The target is TsaE, a tRNA threonylcarbamoyladenosine biosynthesis protein from the Bacteroidota/Chlorobiota group.

Target sequence: MKVYTSKSQEETIEIGKRYAADLSPGSVIGLKGNLGTGKTQFVKGIASYFHVSEIVNSPTFLIVNEYFADYGLFKGLKIFHFDLYRINNPEELTTIGFDEYINDKSSISLIEWSDIAEKYLNRHLKTVTFGYGENENERIIETE

Starting minibinder: PTSREEEVFENLRWYGRYEPILAKIMSRVFNKIIQLKEEGAERERIERMIDLLAYLGENVGAPEEVREEVAEELRR

Co-folded model of the target and the binder:
Amino acid sequence: MKVYTSKSQEETIEIGKRYAADLSPGSVIGLKGNLGTGKTQFVKGIASYFHVSEIVNSPTFLIVNEYFADYGLFKGLKIFHFDLYRINNPEELTTIGFDEYINDKSSISLIEWSDIAEKYLNRHLKTVTFGYGENENERIIETE
Amino acid sequence: PTSREEEVFENLRWYGRYEPILAKIMSRVFNKIIQLKEEGAERERIERMIDLLAYLGENVGAPEEVREEVAEELRR
Repeated sequence: MKVYTSKSQEETIEIGKRYAADLSPGSVIGLKGNLGTGKTQFVKGIASYFHVSEIVNSPTFLIVNEYFADYGLFKGLKIFHFDLYRINNPEELTTIGFDEYINDKSSISLIEWSDIAEKYLNRHLKTVTFGYGENENERIIETE
Repeated sequence: PTSREEEVFENLRWYGRYEPILAKIMSRVFNKIIQLKEEGAERERIERMIDLLAYLGENVGAPEEVREEVAEELRR
């Protein structure tokens, strides 16, 4: 477990990039924290590490985004980026086929608002937790 | 599903045509709604899935009238 204090969006992206070195195909990661605490910026860092060229945006409106590593050692790696904020019960996860994405051993899944996913899967996910720091631009990022 | 249900759903799904993962999810939710209606499931369960489909439609940029038409038909 490690705790970081980020003072800018750029630092949050860099922390995400360093964290990505611990990920591999099949990784399923929970991203927990309130709005504005840097979850999407952290995902931008992870995507950068894997050489995703697409613009990484919050999937809040889309429930899930899919990105691909465009080159390098992990070319073709799929990254599923979920935001489960709007999901209210397990039947919705079953209906959208959530298991198919999570069990895809050739992909990485990053799940914002992951508490309902942990209930659904009946297991704890490896988690990164995001919070506000003392100053307006500070964020606290705790990795497992 | 009825012919009318299929028509209104296809009009909605068309707006997700450039996002295959979302179009696939929309089809799954639609099929679940039809299944629930056929089973005589609780109204609240059906409504939750209709609300989810409407949310997906909004997210792919479907106009309000398209989203409302599909929800109205599925509530019949």

All structures and outcomes here are computed predictions, and none has been confirmed by experiment.

## Trial 1

Do M49→I and L56→I compromise recognition of the target?

Yes, predicted recognition is compromised. On binder helix 3, M49 reaches across target E91, E92 and T95, whereas the shorter, branched isoleucine meets only E91. Binder K32 also loses its salt bridge to E91. Position 56 still touches target I63, so suspicion falls mainly on position 49, though neither substitution is tested alone. The starting design remains the incumbent, the best so far and the basis for the next trial.

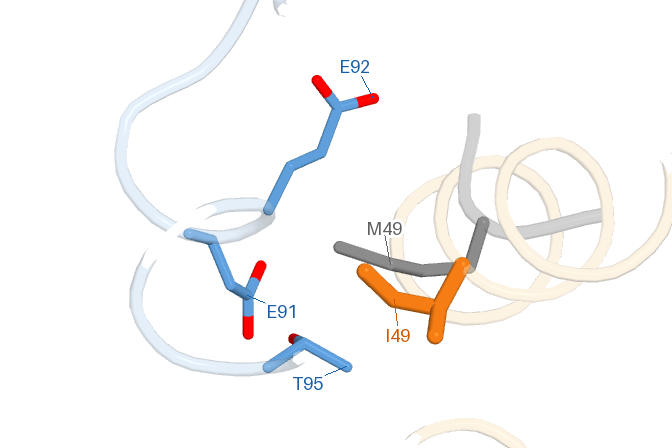
M49→I beside target E91, E92 and T95, with the old side chain gray, the new one orange and target residues blue. In every panel, a dashed line is a polar contact in that particular model; the text follows the consensus of the predictions, so the two can differ.

## Trial 2

True or false: a variant with I25→L, V29→Y and R45→N would outperform the incumbent.

False, it is predicted to underperform badly. In the incumbent, I25 rests against target I96, V29 meets target T95, and R45 pairs with target E91. The variant cannot be placed reliably on the target. Crowding by tyrosine and loss of the positive charge are plausible causes, but the effects cannot be separated.

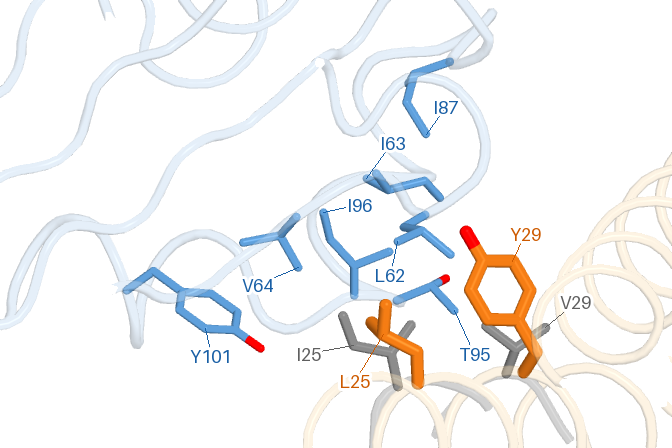
I25→L and V29→Y, with target residues including V64, T95, I96 and Y101.

## Trial 3

Is the R28→D variant worth pursuing for binding?

No, its modelled binding is far worse. On binder helix 2, R28 lies against target I96, hydrogen-bonds to its backbone and forms a salt bridge with target E100. With aspartate, no dependable complex emerges, probably because a short acid cannot supply those contacts and would repel E100.

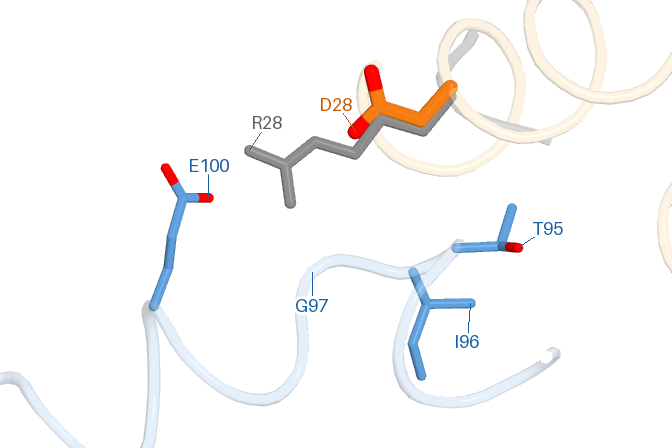
R28→D near target T95, I96, G97 and E100.

## Trial 4

How do K24→Q and M49→R affect this binder compared with the incumbent?

The variant is predicted to fall far short, and its position on the target is uncertain. Glutamine removes the charge that pairs K24 with target E100. Arginine might seem suited to target E91 and E92, but may be a poor replacement for methionine's packing against them and T95. Either substitution could be responsible.

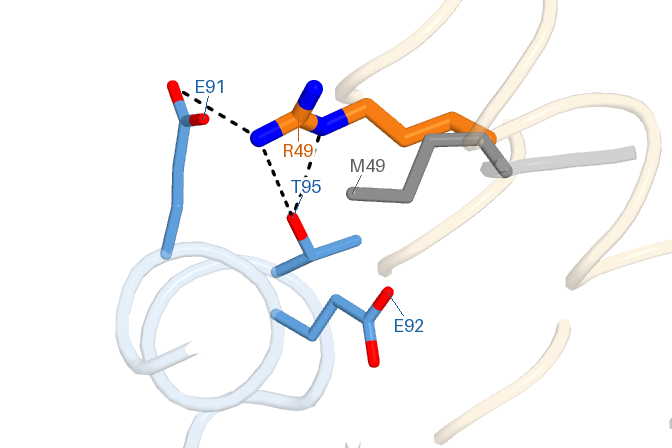
M49→R alongside target E91, E92 and T95.

## Trial 5

How does the L36→E variant fare against the target?

It is predicted to fare worse than the incumbent. Binder L36 only grazes target E91, and glutamate makes no lasting contact. Binder K32 and M49 lose their contacts with E91, although binder R48 gains a salt bridge to it. The added acid may unsettle the charge pairing around this acidic target helix.

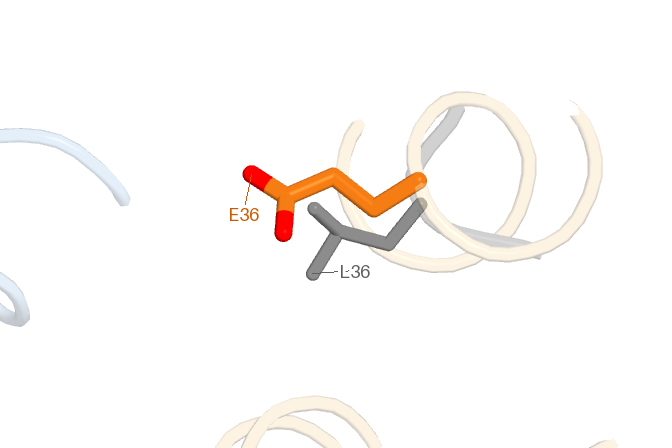
L36→E, with the old binder laid onto the new pose and no target residue close enough to draw.

## Trial 6

Can I order I25→E with R28→N without worrying about losing binding?

No, binding is expected to drop sharply, and no convincing bound arrangement appears. Glutamate puts a charge where I25 meets the hydrophobic target I96, while asparagine cannot keep R28's salt bridge to target E100. Both changes plausibly hurt.

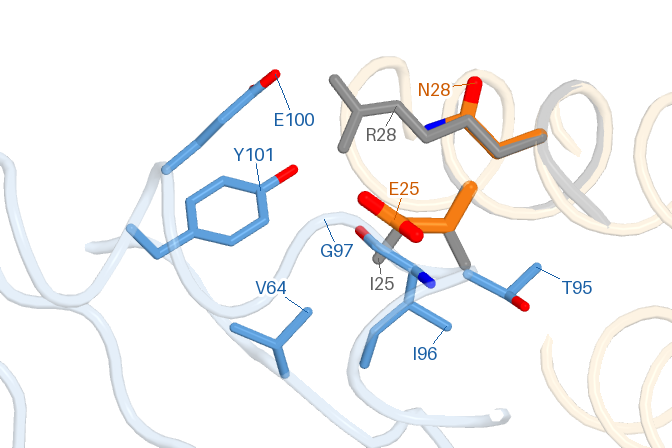
I25→E and R28→N laid onto the earlier design's pose, near target V64, I96, E100 and Y101.

## Trial 7

Do R45→K and Y55→F compromise recognition?

Yes, computed recognition declines. Lysine keeps the charge at position 45 but scarcely reaches target E91, and the salt bridge goes. Phenylalanine retains Y55's packing against target I63 and R86, but loses contact with F61 and the hydrogen bond to the T60 backbone. Arginine's reach and tyrosine's hydroxyl may both matter.

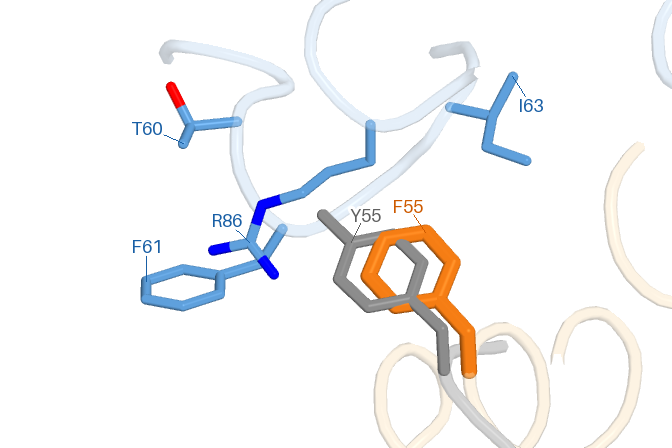
Y55→F among target T60, F61, I63 and R86.

## Trial 8

True or false: the I25→K variant would outperform the incumbent.

False, it is predicted to do far worse, with no trustworthy placement on the target. Lysine replaces the nonpolar side chain that covers target I96. Together with the variant carrying I25→E, this single substitution suggests that the site resists burying a charge of either sign.

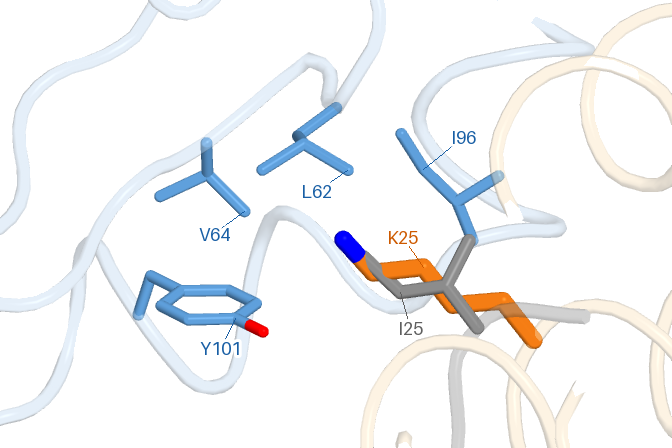
I25→K with target L62, V64, I96 and Y101.

## Trial 9

Is a variant with R48→E and L52→M worth pursuing?

No, predicted binding is much weaker. Binder R48 only brushes target N89, E91 and E92, but glutamate there brings a like charge close to E92. Methionine keeps position 52's contact with E92 and adds target I63. Repulsion is a likely cause of the loss, though a cost from methionine cannot be excluded.

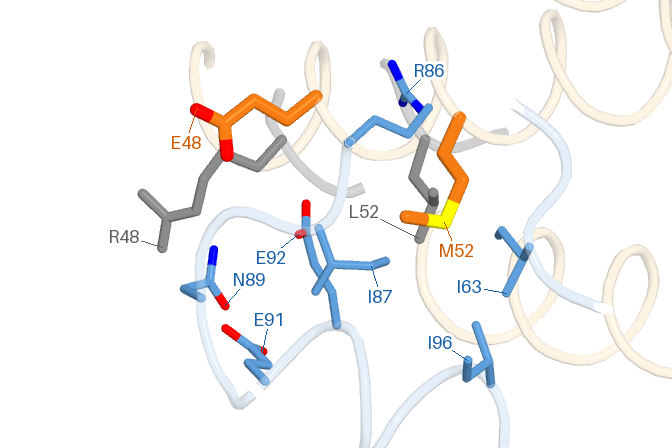
R48→E and L52→M, with target residues including I63, N89, E91 and E92.

## Trial 10

How do L22→Y, K32→H and N59→M affect the binder?

The variant is predicted to underperform the incumbent. Tyrosine keeps contact with target L62 and adds hydrogen bonds to the L62 and I63 backbone. However, histidine trades K32's salt bridge with target E91 for a hydrogen bond, and methionine gives up N59's hydrogen bond to the target F61 backbone. The losses apparently outweigh the gains.

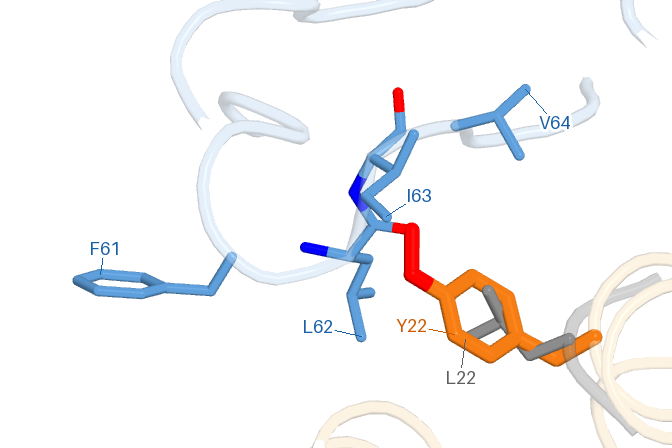
L22→Y beside target F61, L62, I63 and V64.

## Trial 11

Briefly, how does the N59→Q variant fare against the target?

It is predicted to fare better and becomes the incumbent. The longer amide stays against target L62 but loses its packing and backbone hydrogen bond with F61. Binder R28 also loses its hydrogen bond to target I96. These contacts do not explain the improvement.

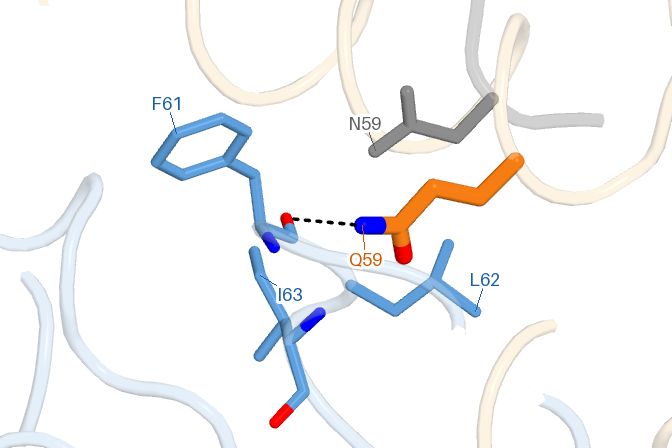
N59→Q next to target F61, L62 and I63.

## Trial 12

Can I order I25→M with R28→K without risking binding?

Yes, binding is expected to improve, and both substitutions join Q59 in the incumbent. Where isoleucine meets target I96, the longer, flexible methionine also reaches V64 and Y101. Lysine preserves arginine's contact with I96 and its salt bridge to target E100. Fuller coverage of the hydrophobic patch may explain the gain despite some packing lost elsewhere, but neither substitution is isolated.

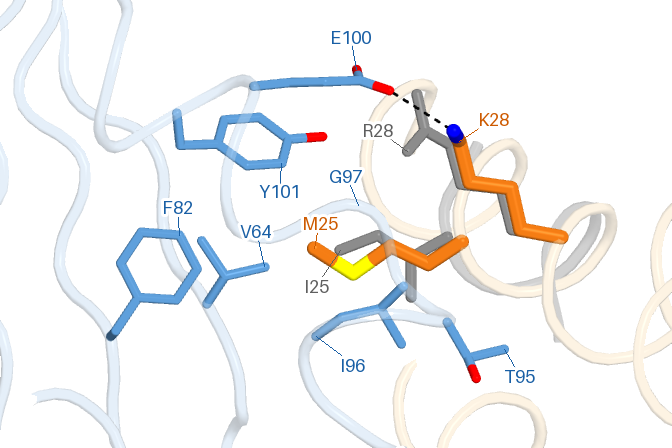
I25→M and R28→K, with target residues including V64, I96, E100 and Y101.

## Trial 13

Does L52→A compromise recognition?

Yes, predicted recognition is severely compromised, leaving no well-defined complex. Binder L52 sits against target E92, and alanine removes most of that side chain. The resulting gap probably deprives helix 3 of support: even beside an acidic residue, nonpolar bulk can matter.

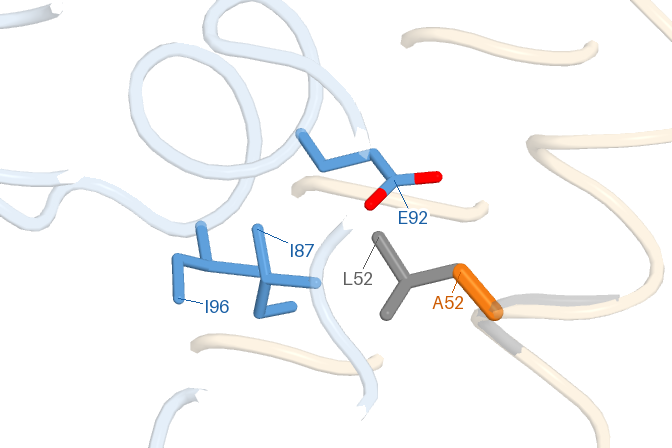
L52→A laid onto the earlier design's pose, with target I87, E92 and I96.

## Trial 14

True or false: a variant with R48→M, M49→F and Q59→N would outperform the incumbent.

True, it is predicted to bind better, and all three substitutions are carried forward. Methionine settles against target N89 and E92, which R48 only skims. Phenylalanine keeps position 49's contacts with target E91, E92 and T95. In the outgoing incumbent, Q59 touches target L62 and hydrogen-bonds to the I63 backbone; asparagine does the same and regains the bond to F61. Since glutamine is favored in trial 11, the return to asparagine need not be the source of this gain.

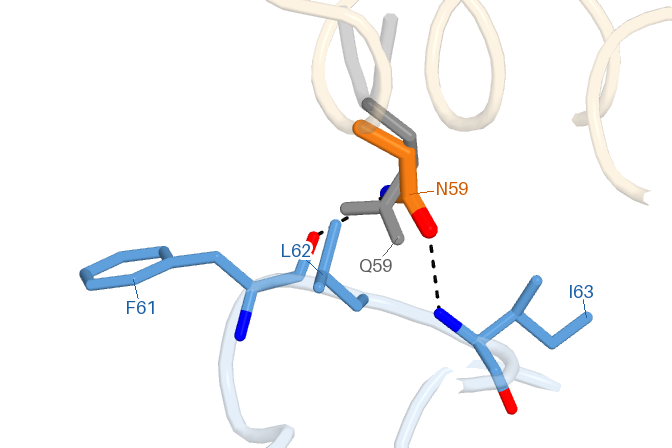
Q59→N beside target F61, L62 and I63.

## Trial 15

Is a variant with L52→K and E58→K worth pursuing?

No, computed binding is far worse, and the binder finds no reliable seat. In the incumbent, E58 forms a salt bridge with target R86, which lysine would be expected to repel. Lysine at 52 could in principle pair with target E92, but sacrifices leucine's nonpolar packing against it. Both may contribute.

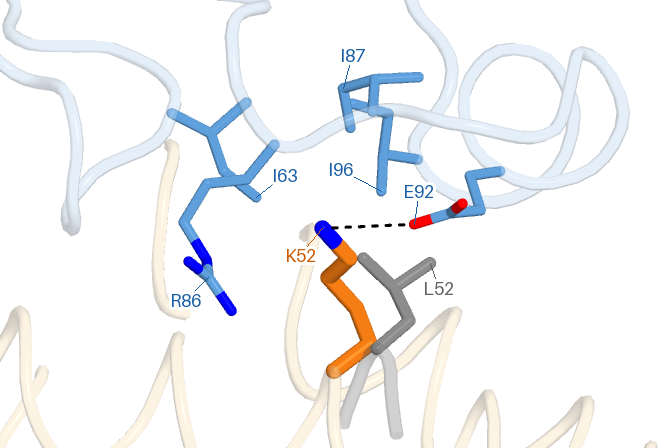
L52→K among target I63, R86, I87, E92 and I96.

## Trial 16

How do I21→F, K28→S and E58→Y affect the binder?

The variant is predicted to trail the incumbent by a wide margin, with its binding mode unresolved. Binder I21 fits against target E66, F80 and Y101, where phenylalanine may be too bulky. The other substitutions remove the charges that pair K28 with target E100 and E58 with target R86, so no single cause can be assigned.

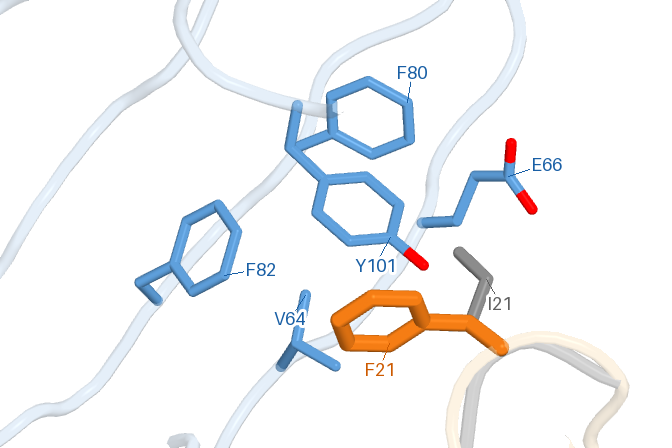
I21→F laid onto the earlier design's pose, near target V64, E66, F80, F82 and Y101.

## Trial 17

In short, how does a variant with K32→N, R45→H and E58→Q fare?

It is predicted to fare worse than the incumbent. Asparagine keeps K32's contact with target T95 but loses the salt bridge to E91. Histidine replaces R45's salt bridge to E91 with a hydrogen bond and packing, and glutamine hardly engages E58's partner, target R86. Together, these largely neutral side chains appear to be weaker partners than the charged ones.

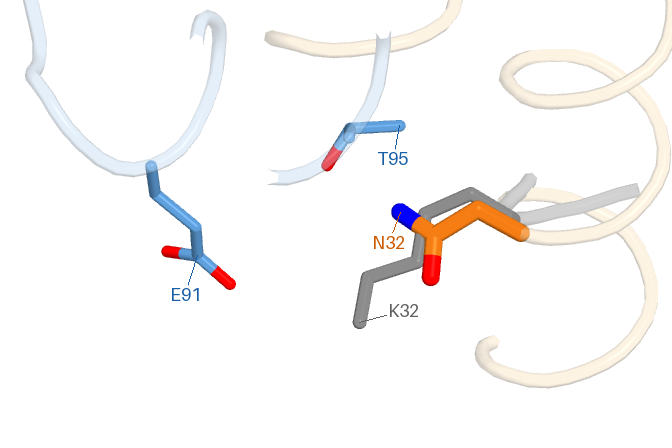
K32→N with target E91 and T95.

## Which design ranks best?

The incumbent from trial 14 ranks best and is predicted to bind far better than the start. It carries I25→M, R28→K, R48→M and M49→F, with position 59 back at asparagine.

Final sequence: PTSREEEVFENLRWYGRYEPILAKMMSKVFNKIIQLKEEGAERERIEMFIDLLAYLGENVGAPEEVREEVAEELRR

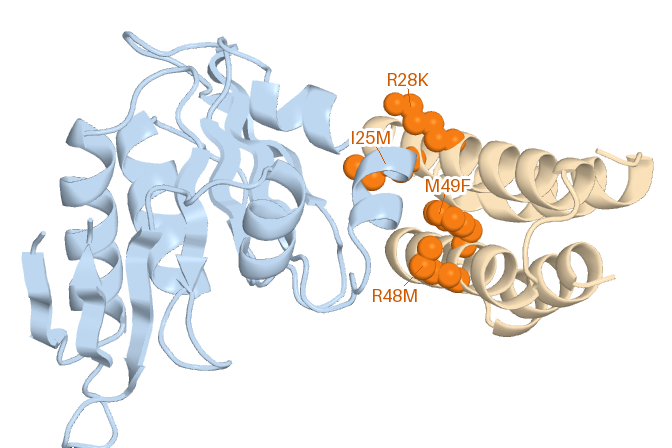
The final complex, with the target pale blue, the binder pale orange and side chains that differ from the start as orange spheres.

## What does this target want from a binder?

On binder helix 2, the predictions favor nonpolar side chains against target V64, F80, I96 and Y101, supplied by I21, L22 and M25, with the compact V29 against target T95. Positive charges border this patch: binder K24 and a lysine or arginine at 28 pair with target E100, while binder K32 and, from helix 3, R45 pair with target E91.

Along helix 3, they favor nonpolar bulk from M48, F49 and L52 around target E92. Binder Y55 and E58 engage target R86, and an amide at binder position 59 meets the target's F61 to I63 loop.

The clearest things to avoid are lysine at binder position 25, acids at 28 or 36, and trimming L52 to alanine. Less directly, the combined substitutions also argue against acids at 25 or 48, positive charges at 49, 52 or 58, large aromatics at 21 or 29, and neutralizing the salt bridges around the interface.